The target was a DNA-binding transcriptional regulator of the LysR family from Variovorax, possibly a single domain of it.

Target sequence: MPNKILSIHAADEMIDLNDLRIFAYVASFASFSMAADALKIHKSSVSRSIARLESMLETPLIQRTTRKVELTGRGIALRERCLEIVSHVNETIKYVAATNKGRSGSRKSDNARKDSLVPAAEPMLG

Starting nanobody, numbered sequentially along the chain: QVQLQESGGGLVQAGGSLRLSCAASGSTDGIQLIGWYRQAPGKLRELVAAIFSFGIPYYADSVKGRFTISRDNAKNTVYLQMNSLKAEDTAVYYCNAAVLRGRRIEQYWGQGTQVTVSS

Modelled complex:
């Protein structure tokens, strides 16, 4: 696993985005139970989501060799990226909600802060 | 290695407001999640609100719309603004930080601050 290049087919498959969010919660709480409670789902569903994600990526993300949740190196890397993805989703939802409240008469040029609909950095990296 | 100092608890009338603060000090690099739990007598400790990396908030259903969590990165401080307080919010409130150390997540707890909501 450490020397294996992840195949493009893993990136081409329909990864369940909820599994990414569930993983980010487990990795951040270091607890399957706390993540399950926060997400309002059963702990068994959390475990299945993690197992499905690890199977899809062909790599372990969490080691349970002790009583505590421990991340693999790939688990650490994935957690940060999942949280970044969740953050962008949240910002997108907030933008749409704000636009609905503003309707057609948007406040042009009264922006003390940038209010463009998409941060320049993320869309241009595509 | 991380010390968490809570403040802002106290006695307040129902419908009132309080703002809790949690200042983090020590080796604060690697904080992945910081938030608030509460424990009423005879009940299990429950998660109230938390803030992840990138400022992602989480709220328990029982406090949504009434509580707001925020973070001041310059002060390494997390705040819990509690509005429209109810008697059921009476509890000891604990700050918690989940910190990545190597490959392990370590949890640190504050001493707790009492919030009492009178009718």
């Amino acid at each position: 696993m450490p020397n294996k290049i992840l195949s493009i087919h893993a990136a081409d498959e329909m990864i369940d985005l909820n599994d990414l969010r569930i993983f980010a919660y487990v990795a951040s709480f270091a607890s399957f139970s706390m993540a399950a409670d926060a997400l309002k789902i059963h702990k068994s569903s959390v475990s299945r989501s993690i197992a499905r994600l690890e199977s899809m990526l062909e790599t372990p993300l969490i080691q349970r060799t002790t009583r505590k949740v421990e991340l693999t190196g790939r688990g650490i890397a994935l957690r940060e990226r999942c949280l970044e993805i969740v953050s962008h989703v949240n910002e997108t939802i907030k933008y749409v909600a704000a636009t609905n409240k503003g309707r057609s008469g948007s406040r042009k040029s009264d922006n003390a802060r940038k209010d463009s609909l998409v941060p320049a950095a993320e869309p241009m990296l595509g | 290695q991380v010390q968490l100092q809570e403040s802002g608890g106290g006695l307040v009338q129902a419908g009132g407001s309080l703002r809790l603060s949690c200042a983090a000090s020590g080796s604060t690099d690697g904080i992945q999640l910081i938030g608030w739990y509460r424990q009423a007598p005879g009940k299990l400790r429950e998660l109230v609100a938390a803030i992840f990396s990138f400022g992602i908030p989480y709220y328990a259903d029982s406090v949504k719309g009434r509580f707001t969590i925020s973070r001041d990165n310059a002060k390494n401080t997390v705040y819990l603004q509690m509005n429209s307080l109810k008697a059921e919010d009476t509890a000891v409130y604990y700050c918690n930080a989940a910190v990545l150390r190597g490959r392990r997540i370590e949890q640190y707890w504050g001493q707790g601050t009492q919030v009492t909501v009178s009718s």

All structures and binding outcomes described here were computed, not measured.

The first variant changed the binder's S to Y at position 53 and Y to R at position 58, both in CDR2, and L to M at position 100 in CDR3. S53 had grazed target R79 and L83, Y58 had rested on target A38, and L100 on target I76. What these mutations did, in the prediction, was reduce binding. No reliable pose emerged, so the loss could not be traced to any one contact, and the starting design remained the parent.

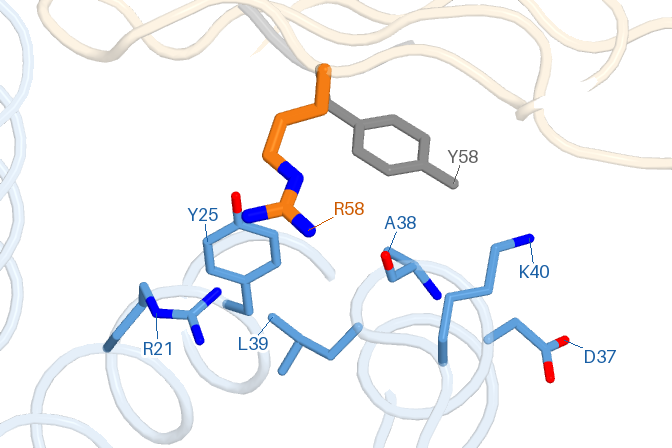
Y to R at position 58, laid onto the parent's pose near target D37, A38 and K40, with the old side chain gray, the new one orange and target residues blue. In every panel, a dashed line is a polar contact in that particular model; the text goes by what most predictions agree on, which may be fewer bonds.

The next variant combined L to W at position 33 in CDR1, Y to M at position 58 and G to L at position 102. L33 had lain against target S28 and F29, Y58 against A38, and G102 had only brushed I76. It seemed that these mutations left predicted affinity lower. The model could not place the variant confidently, although the added bulk at 33 or 102 may have crowded the interface.

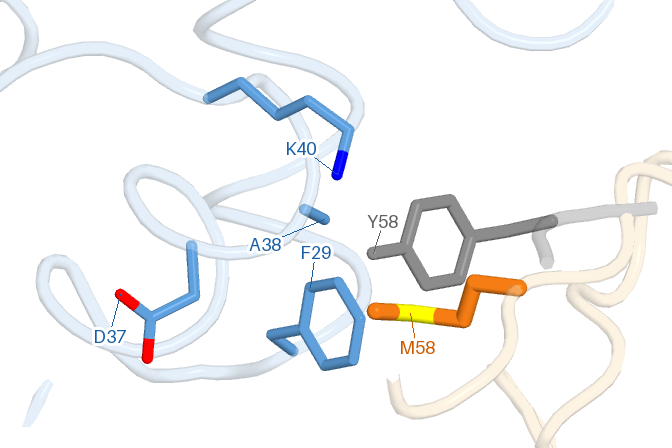
Y to M at position 58, near target F29, D37, A38 and K40.

F to M at position 54 was then joined with Y to N at position 58 and Q to W at position 107. F54 had contacted target L83, E84 and S87, Y58 had met A38, and Q107 had hydrogen-bonded to the backbone of target F29. The binder carrying these mutations underperformed the parent in predicted binding. Its pose was uncertain, and the removal of either aromatic ring or of the glutamine amide could have been responsible.

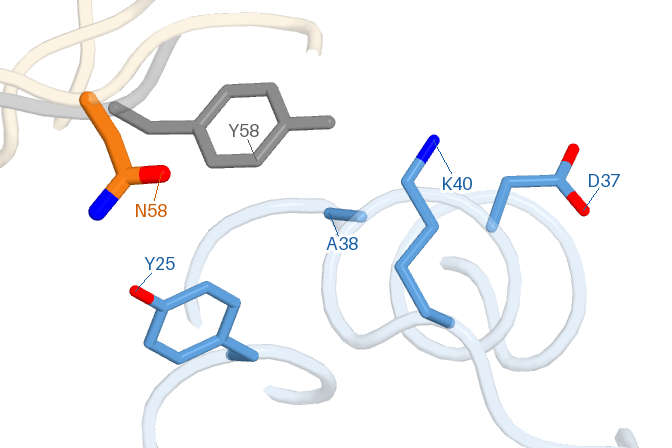
Y to N at position 58, laid onto the parent's pose near target D37, A38 and K40.

Another variant carried I to S at position 56, Y to W at position 58 and A to P at position 98. I56 had sat against target L83, V86 and S87, Y58 against A38, and A98 just within reach of S28. For this variant, computed affinity stayed about level, and the parent was kept. No dependable pose was found. Tryptophan may have preserved a useful aromatic surface at 58, but the accompanying mutations left that open.

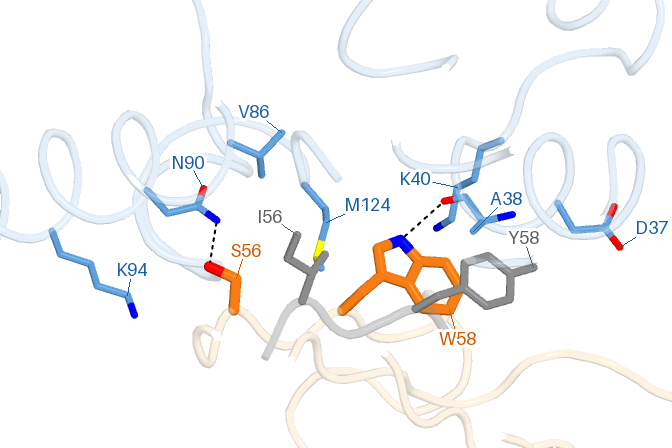
Y to W at position 58 and I to S at position 56, near target D37, A38, V86 and N90.

Next came L to F at position 33, A to L at position 98 and R to Y at position 103. L33 had touched target S28 and F29, and A98 had skimmed S28. R103 had lain along target E70 and made a backbone-to-backbone hydrogen bond with L71. Upon these mutations, the complex was predicted to form less readily. There was no trustworthy pose to explain why, though this was another loss with an aromatic residue at 33.

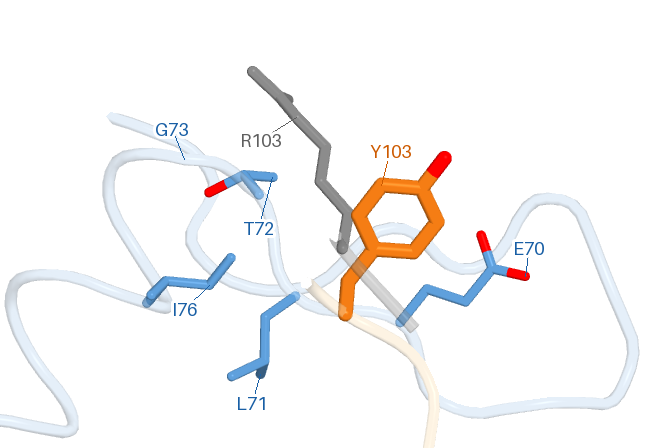
R to Y at position 103, near target E70, L71 and T72.

F to Y at position 52 was combined with R to Y at position 104 and I to R at position 105. F52 had nestled among target Y25, S28, F29 and L83, R104 had stood near the like charge of target K68, and I105 had covered target A30. Predicted affinity following these mutations turned out lower, again without a settled pose. Any benefit from removing the charge repulsion was apparently outweighed, perhaps by placing a hydroxyl in the largely nonpolar surroundings of position 52.

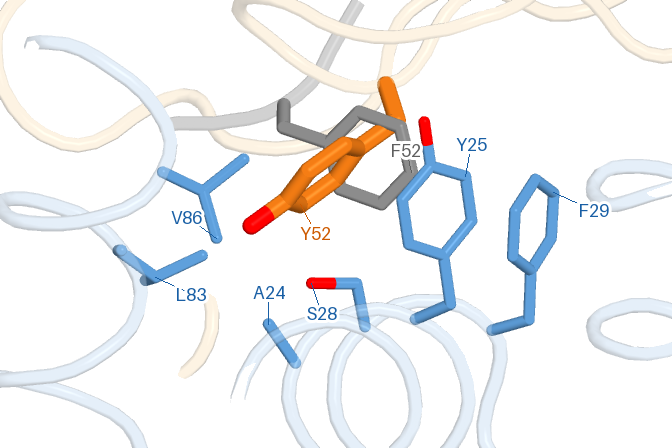
F to Y at position 52, near target Y25, S28, F29 and L83.

The following variant had Q to A at position 32, A to M at position 98 and L to Y at position 100. Q32 had touched and hydrogen-bonded to target R79, A98 had grazed S28, and L100 had leaned on I76. What this set did was boost predicted binding greatly, and the variant became the parent. Y100 spread across target A27, L71, I76 and R79 and hydrogen-bonded to the A27 backbone. A32 settled on target S28, while M98 made only light contacts. The pose shifted, bringing binder F54 onto target A24, Y25 and V86, although some contacts were lost, including binder Y37 with target M34. The broad tyrosine ring plausibly anchored CDR3, and shortening residue 32 may have made room for it beside R79.

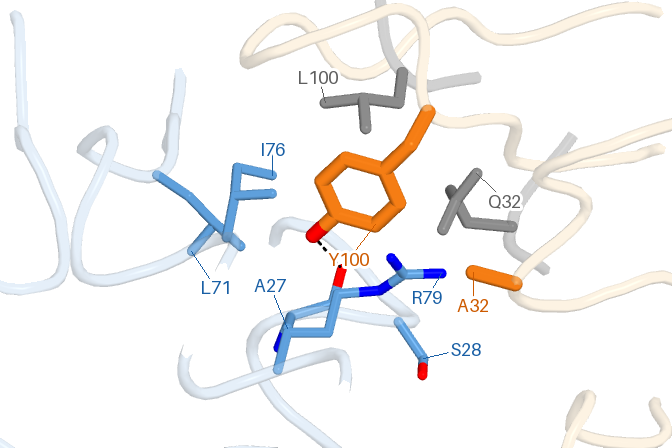
L to Y at position 100 and Q to A at position 32, near target A27, S28, L71, I76 and R79.

This parent received L to I at position 33, P to A at position 57 and I to F at position 105. L33 still lay on target S28 and F29 and I105 on A30, whereas P57 had no steady contact. These mutations seemed to leave predicted affinity much lower. No reliable pose was obtained, so a poor fit at 33 or 105 could not be distinguished from a change in CDR2 shape.

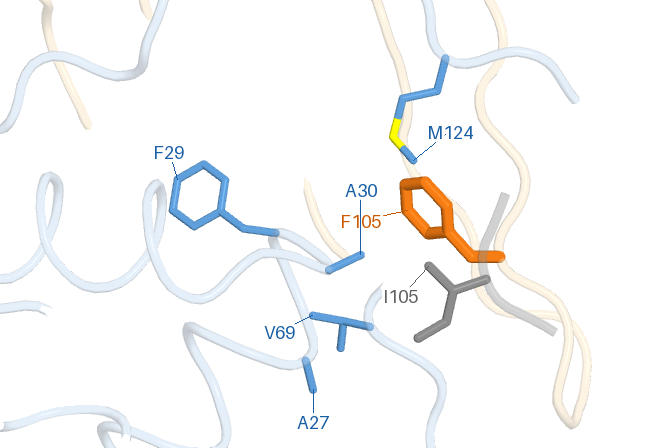
I to F at position 105, near target A27, F29, A30 and V69.

F to L at position 52 was tested with I to S at position 56 and Y to W at position 100. F52 had contacted target Y25, S28 and F29, I56 now rested on target N90, and Y100 had spanned A27, L71, I76 and R79. With these mutations, the binder roughly matched the parent in predicted binding, and they were not carried forward. In a shifted pose, L52 kept the same partners, S56 hydrogen-bonded to N90, and W100 lay on A27, S28 and R79 without the tyrosine's hydrogen bond. Binder Y58 gained a hydrogen bond to target D37. Gains and losses may have cancelled, but the result suggested that 52 could accept another hydrophobic residue and 100 another large ring.

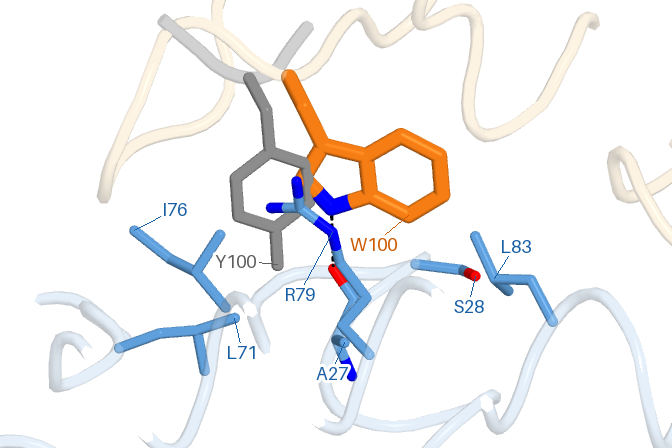
Y to W at position 100, near target A27, S28, R79 and L83.

A single mutation, G to V at position 55, altered a CDR2 residue that had barely reached target N90. For this variant, predicted affinity fell sharply. With no dependable pose, the cause was uncertain. Valine is nonpolar and branches next to the backbone, so it may have strained the loop or suited the polar surface poorly.

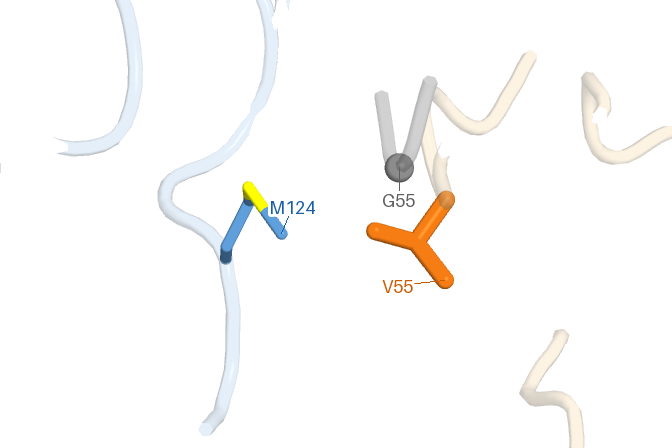
G to V at position 55, shown with target M124.

L to P at position 33 replaced the leucine lying on target S28 and F29. Upon this mutation, the modelled complex formed far less readily and had no well-defined pose. Proline shortens the side chain's reach and constrains the backbone, either of which could have disturbed CDR1. Together with the earlier losses involving W, F and I, this suggested that leucine's shape fitted the site particularly well.

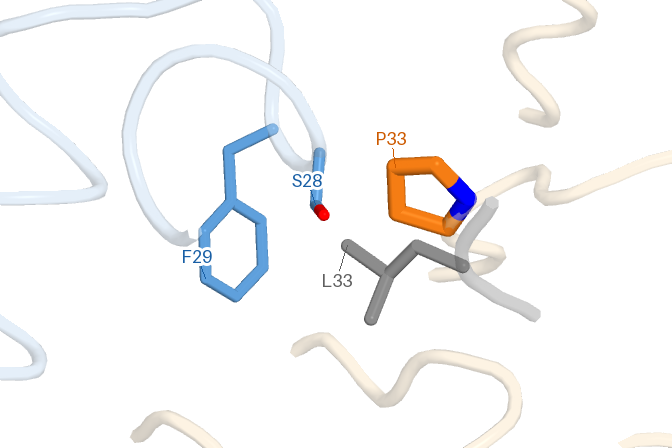
L to P at position 33, near target S28 and F29.

Y to I at position 100 exchanged the residue that had bridged target A27, L71, I76 and R79 and hydrogen-bonded to the A27 backbone. Predicted affinity following this mutation turned out far lower, and the pose became unreliable. Since tryptophan had been tolerated without that hydrogen bond, the loss of a broad, flat ring was the likelier cause.

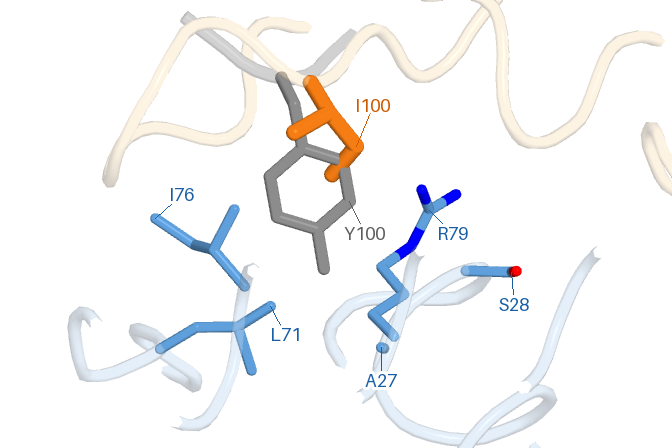
Y to I at position 100, near target A27, L71, I76 and R79.

I to N at position 105 put an amide in place of the side chain covering target A30. What this mutation did was raise predicted binding, and the variant became the parent. N105 stayed against A30 and added hydrogen bonds to the backbone of target A27 and S28. As the pose adjusted, binder Y100 moved its hydrogen bond to target S28 and reached L83, and binder R103 paired with the L71 backbone. A compact polar residue probably satisfied backbone groups that isoleucine could only cover.

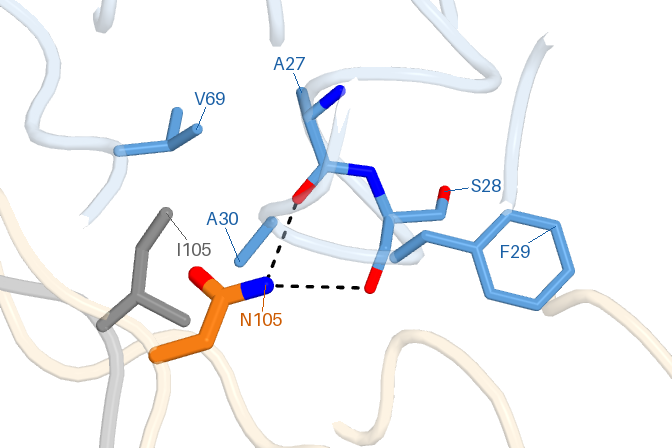
I to N at position 105, near target A27, S28 and A30.

The next variant combined F to Y at position 52, G to H at position 55 and R to N at position 103. F52 had lain among target Y25, S28 and F29, G55 had skimmed N90 and K94, and R103 had contacted L71 and bonded to its backbone. It appeared that these mutations left predicted affinity far lower. No confident pose was available to separate their effects, although tyrosine at 52 had again accompanied a loss.

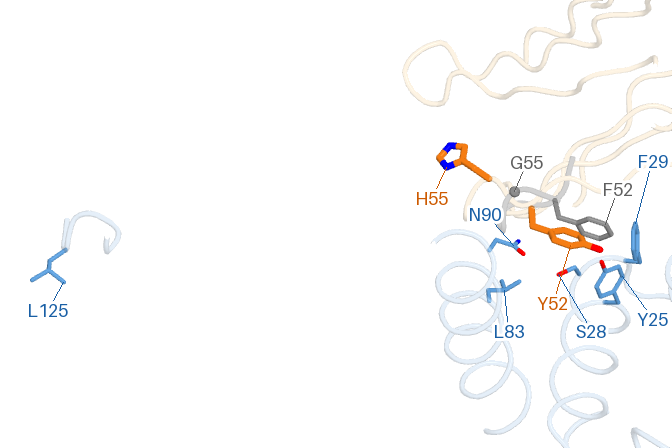
F to Y at position 52 and G to H at position 55, near target Y25, F29, L83 and N90.

Three neighboring CDR2 residues were then changed: G to D at position 55, I to D at position 56 and P to T at position 57. G55 had been at the edge of target N90 and K94, I56 had rested on N90, and P57 had lacked a steady partner. The binder carrying these mutations outperformed the parent in predicted binding and replaced it. D55 formed a salt bridge with target K94. D56 formed another with target R21 and hydrogen-bonded to Y25 and N90, while T57 still made no steady contact. Charge complementarity was the likely reason, though the individual contributions were not isolated. Position 55 could evidently accept a side chain in this setting, despite the losses with valine and histidine.

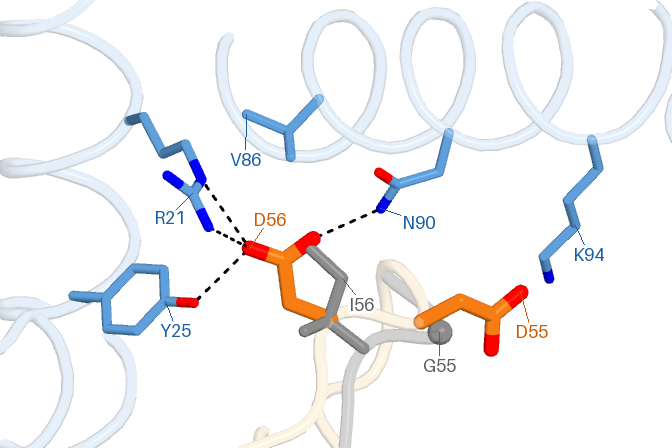
I to D at position 56 and G to D at position 55, near target R21, Y25, N90 and K94.

S to T at position 53 was joined with F to Y at position 54 and R to W at position 104. S53 had grazed target L83. F54 had lain against target A24, Y25, L83, V86 and S87, its backbone hydrogen-bonded to N90, and R104 now formed a salt bridge with target E70. For this variant, predicted affinity dropped steeply, and the parent was retained. T53 pressed against L83, and Y54 kept the old contacts while adding a hydrogen bond to S28. W104 still touched E70 but could not pair with its charge, and the shifted pose cost binder R103 contacts with target L71 and T72. The weakened CDR3 attachment may have been responsible, although burying a hydroxyl at 54 could also have contributed.

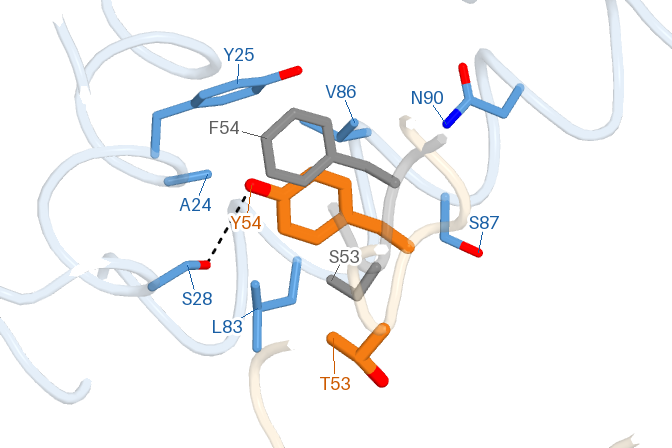
F to Y at position 54 and S to T at position 53, near target A24, Y25, S28 and L83.

The best design overall was therefore the parent carrying A32, D55, D56, T57, M98, Y100 and N105. It had a confidently modelled interface and was predicted to bind far better than the starting nanobody.

Final sequence: QVQLQESGGGLVQAGGSLRLSCAASGSTDGIALIGWYRQAPGKLRELVAAIFSFDDTYYADSVKGRFTISRDNAKNTVYLQMNSLKAEDTAVYYCNAMVYRGRRNEQYWGQGTQVTVSS

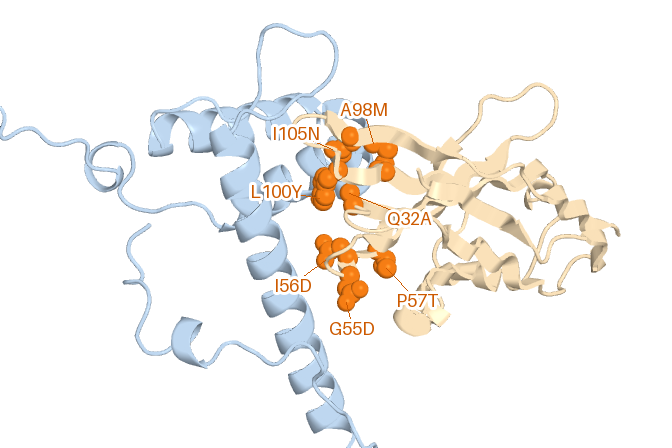
The final complex, with the target pale blue, the binder pale orange and the side chains that differ from the start as orange spheres.

For this target, the predictions favored a hydrophobic center surrounded by matched polar groups. Binder L33, F52 and F54 covered the patch formed by target A24, Y25, S28, F29, L83 and V86, supported by framework L47 on target F29 and by Y58 on target A38. Position 100 called for a large aromatic ring near target S28 and R79, and position 105 for a compact amide able to reach the backbone of target A27 and S28. At the rim, the favored design set binder D55, D56 and D61 against target K94, R21 and K40, respectively, and binder R104 against target E70, while R103 held the target L71 backbone.

The clearest mutations to avoid, each predicted to be harmful on its own, were proline at 33, valine at 55 and isoleucine at 100. More tentatively, because they were tested only in combination, the predictions disfavored other replacements of L33, added hydroxyls on the rings at 52 and 54, nonaromatic residues at 58, bulky residues at 105, and loss of the arginines at 103 and 104.